Scientist: The target is a bacterial RelE/StbE family addiction module toxin.

Target sequence: MFEIKIAPQAAADLLEIKDYIENELQNPIAAHNTISKIIETYENLTVFPNVGIPVEKYVSFPTDYKFVLANNYSIFYRIEDEVIRIVRILYSRRDFVRILFGENSK

Starting minibinder sequence: SPEAEAERRRQERKARILDIAMREFQEKVAASGKSEARKARIARRLPELRRRAKRFIAQFEFGDPDDKRLQRIIIDLAVRYLEMLAAQ

The predicted pose of the binder on its target:
């Protein structure tokens, strides 16, 4: 059975999403529904671990990262043996390559 | 060893998170507009809901053991997870 592990950055991403929708969009009902949808979506990965879109499709180098969509958010994960590791949860922006694969600055 | 101590602190923190999440969930149910029959059905499920919330909380990895903001995030997420389960 696959286990889910949520990295600290992904948990922090969830707080940022919640805070943004609640406070800047002033919509606590939508914030609740969005967080619930994200949780439901990544929990389903224990049943369908390979359902995600390969990140390799969007880069010129090999990677085992995948993502699934929940509303306007992309849930980035990788599979390590029988662990599904949720690494980031980001608004569906095309700049995820920089976020996932590091900064060029020191 | 520092690694064994860090693991013990992580487990203690997860236990506290679970207790807080269960308390906050029960307070939300009590304050809700749900019928008394619905509240009673949820109350009978509390041992099941606690076990599932414990497994959910165990998914979270900690970097800094004293990260109170992360602790609050995980409590909030666990309460929402419990609400999802109770609606089933």

Every structure and binding outcome here is computed, and none is measured by experiment.

The binder's L77, on helix 3, rests against target L14. Can you tell me whether L77→F damages the interface?

Colleague: Yes, binding is predicted to suffer, so the starting design remains the parent sequence. The ring keeps target L14 and also reaches L15, K18 and I35. Touching more residues need not mean fitting better, and a rigid aromatic group may crowd this spot.

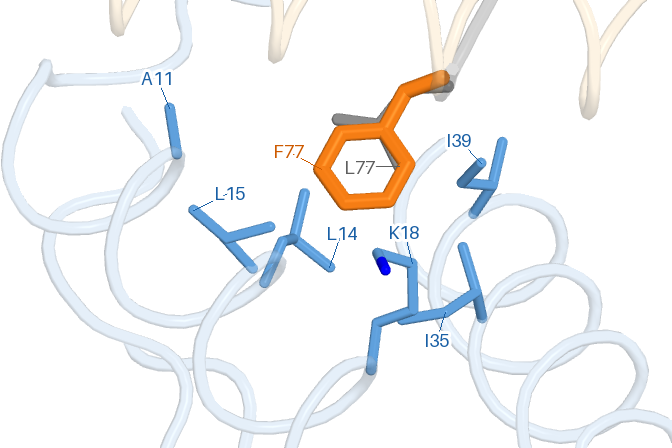
L77→F near target L14, L15, K18 and I35, with the old side chain gray, the new one orange and target residues blue. In every panel, a dashed line is a polar contact in that particular model; a bond that most other predictions lack is treated as absent in the text.

Scientist: Binder loop residue E61 contacts target K5 and I6, with a backbone hydrogen bond to I6 and a salt bridge to R85. How would you characterise E61→W?

Colleague: Impaired binding, by prediction. Tryptophan keeps the backbone bond and meets target P8, but gives up the salt bridge and the packing against K5 and I6. A neutral ring probably cannot replace a carboxylate facing an arginine.

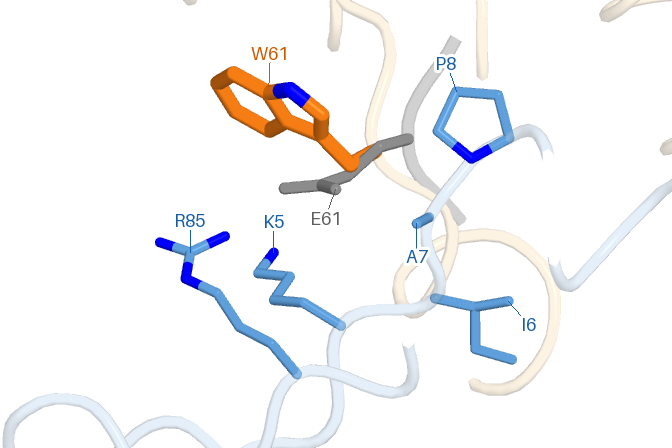
E61→W with target K5, I6, P8 and R85.

Scientist: Binder L70, on helix 3, only grazes target P8 and A11. True or false: L70→V costs some binding.

Colleague: True, the model expects a loss. Valine makes no lasting target contact, and binder Q59 stops packing against target I6. The longer leucine may help seat neighbouring parts of the interface.

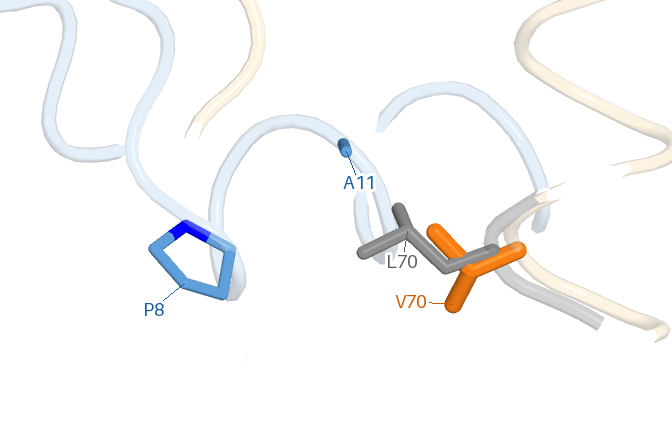
L70→V with target P8 and A11.

Scientist: On the same helix, binder I73 lies against target A11 and L15. Where does I73→V belong: stronger binder, weaker binder or no change?

Colleague: No real change is predicted, and the parent sequence keeps isoleucine. Valine holds both contacts, while binder Y81 picks up target I39. The smaller side chain branches in the same place, which probably preserves the fit.

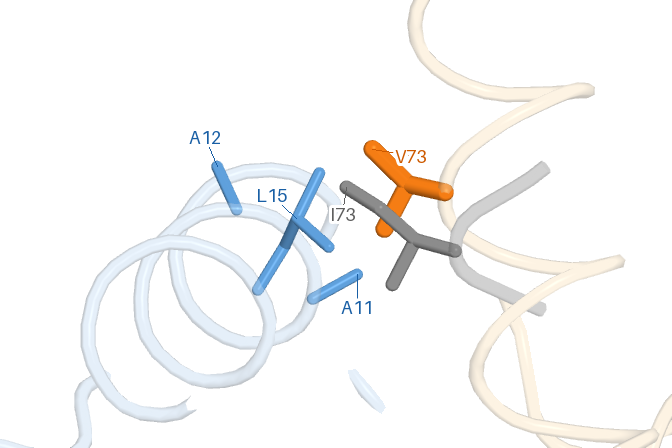
I73→V with target A11, A12 and L15.

Scientist: F62, in the binder's loop, just brushes target P8. Does F62→W improve binding?

Colleague: No, it is modelled as roughly neutral and is not carried forward. Tryptophan finds no steady partner on the target. Two hydrogen bonds disappear, from the backbone of binder A58 to target K5 and from binder R80 to target H32, apparently at little cost.

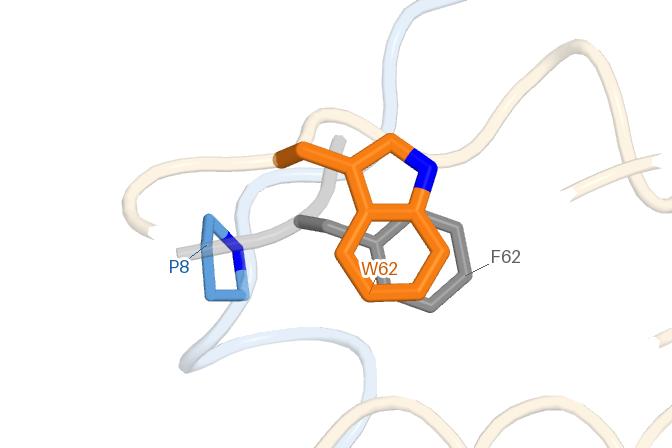
F62→W with target P8.

Scientist: Binder E61 pairs with target R85, and binder R69, on helix 3, leans on target L15. Is binding preserved in the E61→Y + R69→F variant?

Colleague: No, predicted binding falls sharply. The binder cannot be placed reliably on the target, so there are no new contacts to read. Removing the negative charge may contribute, as it may with tryptophan at 61, but neither mutation can be blamed alone.

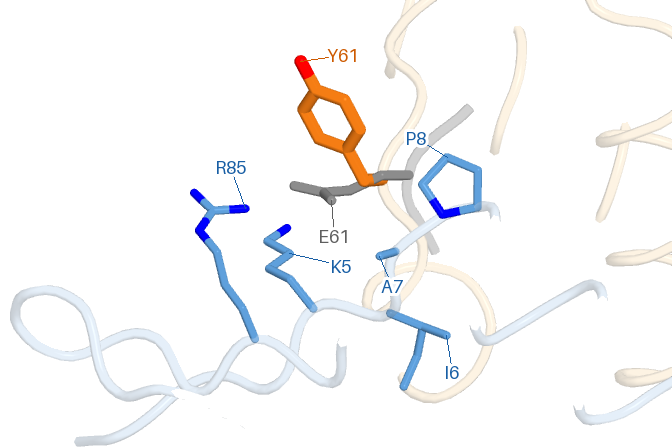
E61→Y with target K5, I6, P8 and R85.

Scientist: Binder R80, on helix 3, forms a salt bridge with target E22, touches and hydrogen-bonds to H32, and sits near the positive K18. Does R80→H damage the interface?

Colleague: No, binding is predicted to benefit greatly, and this variant becomes the parent sequence. Histidine nestles against target H32 and I35 and hydrogen-bonds to S36. Being compact and mostly uncharged, it probably relieves repulsion from K18. That relief and the new packing seem to outweigh the lost salt bridge.

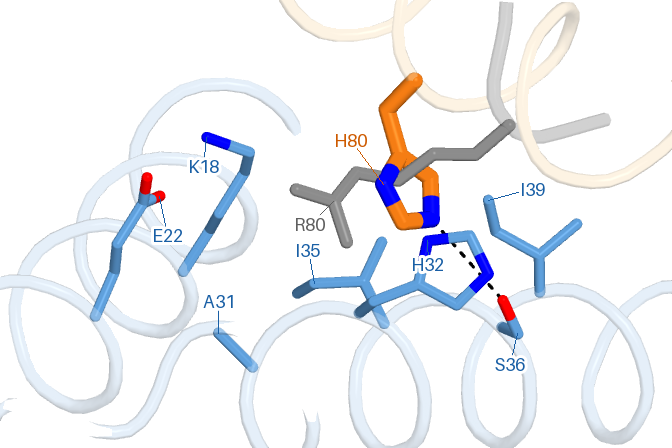
R80→H with target K18, E22, H32, I35 and S36.

Scientist: Binder Q59, at the end of helix 2, touches target I4 and I6, with a backbone hydrogen bond to I6 and another hydrogen bond to E43. Characterise the outcome of Q59→L.

Colleague: Computed binding is impaired. Leucine retains both isoleucine contacts and the backbone bond, but cannot hydrogen-bond to E43. Its branched shape may not pack well enough to repay that loss.

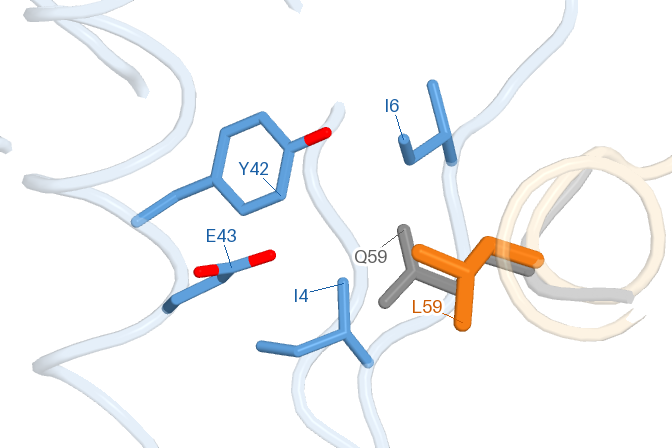
Q59→L with target I4, I6, Y42 and E43.

Scientist: Binder E61 still pairs with target R85, and binder L77 now touches target A11 and L14. True or false: E61→A + L77→Y gives up some binding.

Colleague: True, and the predicted loss is large, with no trustworthy bound arrangement. Alanine removes the charge, while tyrosine puts a ring where phenylalanine is already unfavorable. Either or both could be responsible.

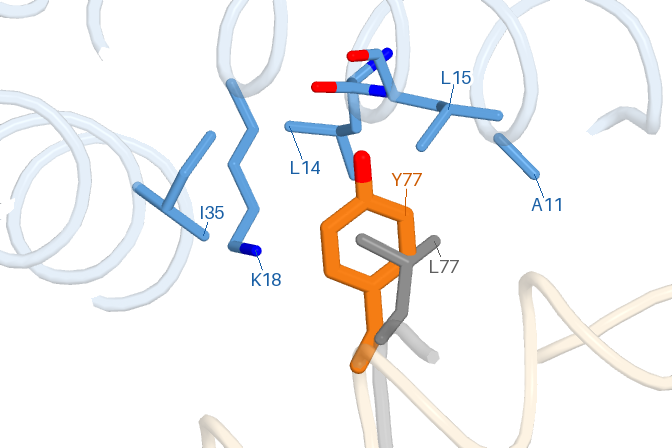
L77→Y with target A11, L14, L15, K18 and I35.

Scientist: Binder Q59 contacts target I4, I6 and E43, and binder L77 meets target A11 and L14. Sort Q59→I + L77→W into stronger, weaker or unchanged.

Colleague: Much weaker, according to the prediction, and the complex is too uncertain to assign contacts. Isoleucine lacks glutamine's polar tip, and tryptophan may be too bulky for position 77, but this variant does not separate the two effects.

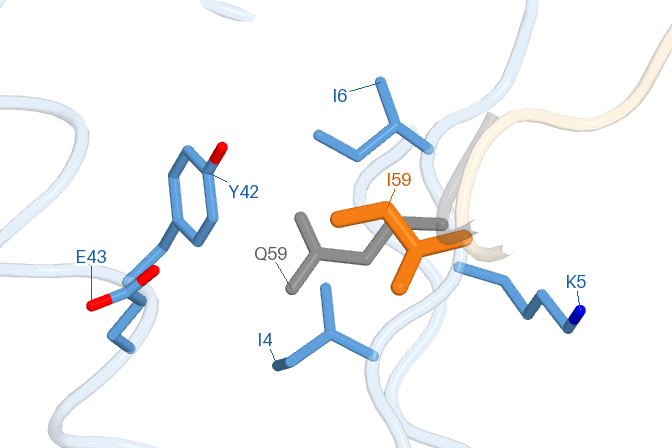
Q59→I with target I4, I6, Y42 and E43.

Scientist: In the parent sequence, binder I73 covers target A11, A12 and L15. Does I73→M improve binding?

Colleague: No, it makes modelled binding far worse. Methionine keeps target A12 and L15 but loses A11. Since valine is tolerated, the likely requirement is a side chain that branches close to the backbone and fills the space beside that small alanine. Hydrophobicity alone seems insufficient.

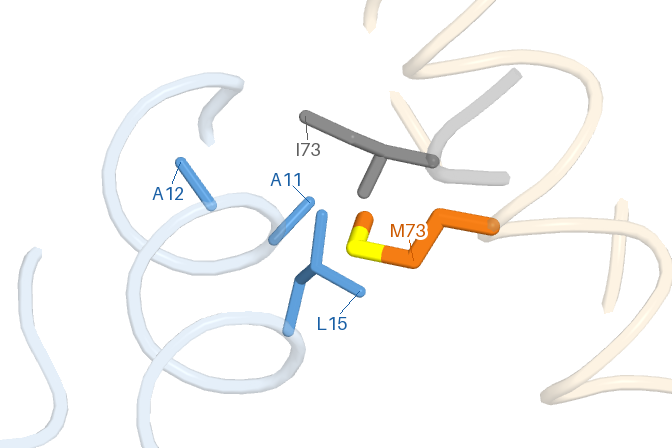
I73→M with target A11, A12 and L15.

Scientist: Binder R13, on helix 1, has no stable contact with the target, while binder Q59 touches target I4 and I6 and hydrogen-bonds to E43. Is binding preserved with R13→V + Q59→M?

Colleague: Preserved and improved, by prediction, so both mutations join H80 in the parent sequence. V13 also stays off the target. M59 keeps the isoleucine contacts and the backbone bond but loses the E43 bond, and binder M84 gains target H32. Leucine loses the same bond and fares worse, so flexible methionine may fit the isoleucines better. However, V13 could act through the binder's own fold, and the credit belongs to the pair.

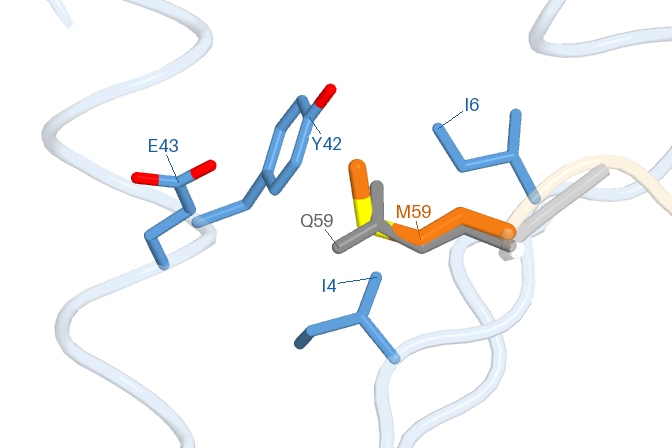
Q59→M with target I4, I6, Y42 and E43.

Scientist: Binder L77 now sits among target A11, L14 and L15. Would L77→V harm the interface?

Colleague: Yes, binding is expected to suffer badly. Valine still touches target L14 and L15 but no longer reaches A11, and it is generally less suited to a helix. Taken with the aromatic variants, this suggests a site closely matched to leucine's size and shape.

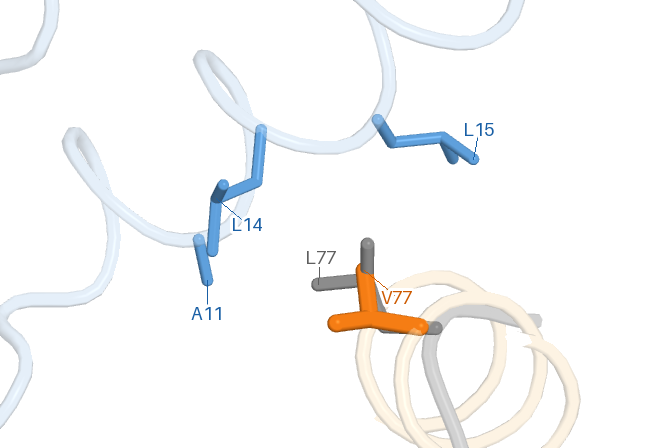
L77→V with target A11, L14 and L15.

Scientist: Binder M59 lies against target I4 and I6 and shares a backbone hydrogen bond with I6. How would you describe the outcome of M59→D?

Colleague: Predicted binding is impaired, although those contacts persist. Elsewhere, binder H80 regains a hydrogen bond to target S36 but stops touching K18, and binder M84 loses target H32. A short, charged side chain probably suits the two isoleucines poorly, and it may also be repelled by target E43.

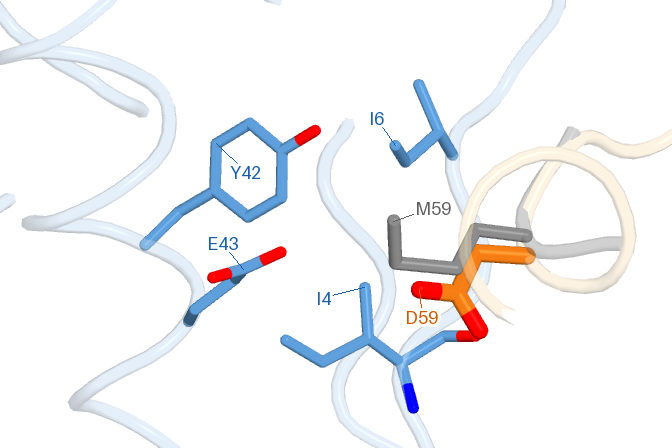
M59→D with target I4, I6, Y42 and E43.

Scientist: Binder E61 contacts target K5, I6 and R85, and binder M84, on helix 3, rests on target H32, I35 and S36. True or false: E61→Y + M84→G costs binding.

Colleague: True, computed binding drops. Tyrosine keeps only the backbone bond to target I6, and glycine hardly reaches H32. Binder H80 gains target A31, while binder D76 loses target L15. The missing salt bridge, the missing methionine packing and glycine's tendency to loosen helices are all plausible causes that this pair cannot tell apart.

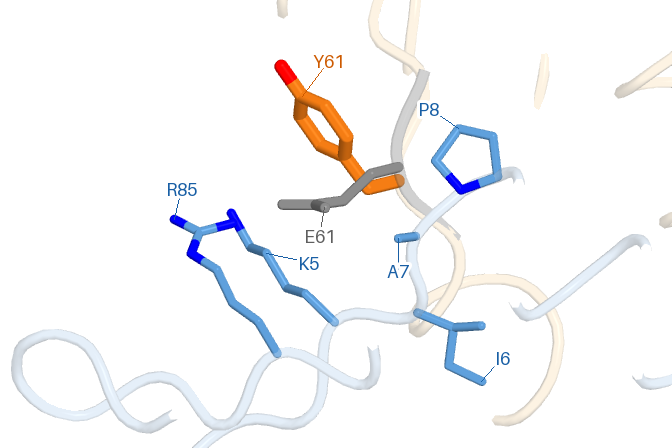
E61→Y with target K5, I6, A7, P8 and R85.

Scientist: Binder F62 makes no consistent target contact in the current parent sequence. Is F62→V stronger, weaker or unchanged?

Colleague: Essentially unchanged in the prediction, so phenylalanine stays. Valine does not engage the target either. With both a larger and a smaller residue tolerated, this side chain probably contributes little to the interface.

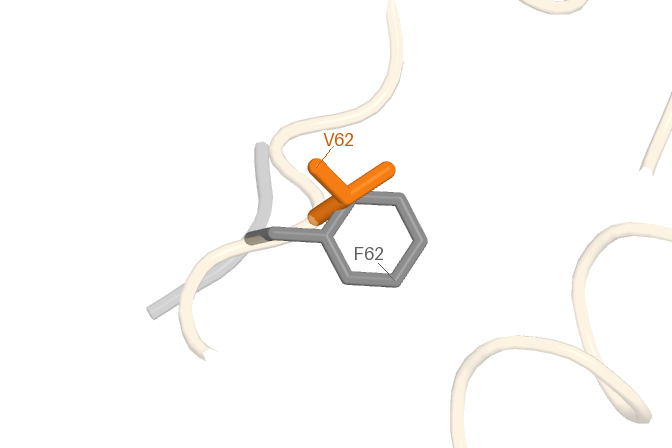
F62→V, with no target residue close enough to be drawn.

Scientist: Which design comes out best overall?

Colleague: The one carrying R13→V + Q59→M + R80→H. It is predicted to bind far better than the starting design, and its interface is modelled with confidence.

Final sequence: SPEAEAERRRQEVKARILDIAMREFQEKVAASGKSEARKARIARRLPELRRRAKRFIAMFEFGDPDDKRLQRIIIDLAVHYLEMLAAQ

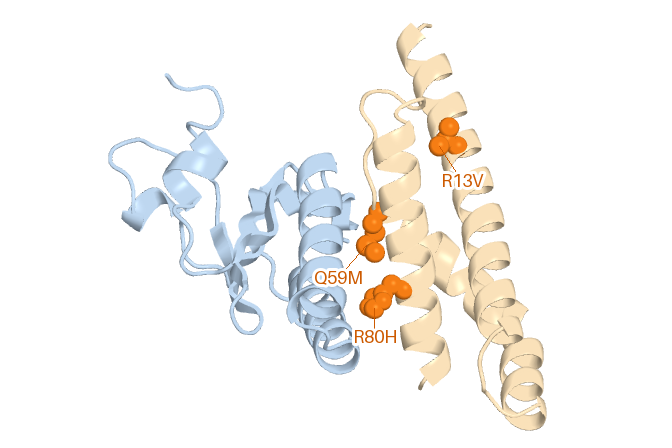
The whole final complex, with the target pale blue, the binder pale orange and the side chains changed by R13→V + Q59→M + R80→H as orange spheres.

Scientist: What does this target want from a binder?

Colleague: The predictions favor a binder that holds two neighbouring areas. The first is the target's strand around I4 and I6. Binder residues 59 and 61 make backbone hydrogen bonds with target I6, while binder F60 covers target I6 and A11. Glutamate is favored at 61, opposite target R85, and every variant replacing it fares worse. At 59, methionine does best, though it appears only alongside V13, while leucine and aspartate each fall short of their parent sequence.

The second area is the target's helical face, met by binder helix 3. Here the predictions favor closely fitted aliphatic side chains: leucine at 70 against target P8, isoleucine or valine at 73 against A11 and L15, and leucine at 77 against A11, L14 and L15. At 80 they prefer histidine, which in the final model packs against target K18 and I35. Binder M84 extends the contact across target H32, I35 and S36. Binder F56 and Y81 meet target I39, and binder D76 meets target L15, though no variant tests those three.

The predictions argue against aromatic rings or valine at 77, methionine at 73, valine at 70, arginine at 80 beside the target's lysine, and giving up the negative charge at 61. Position 62 appears to leave room for variation.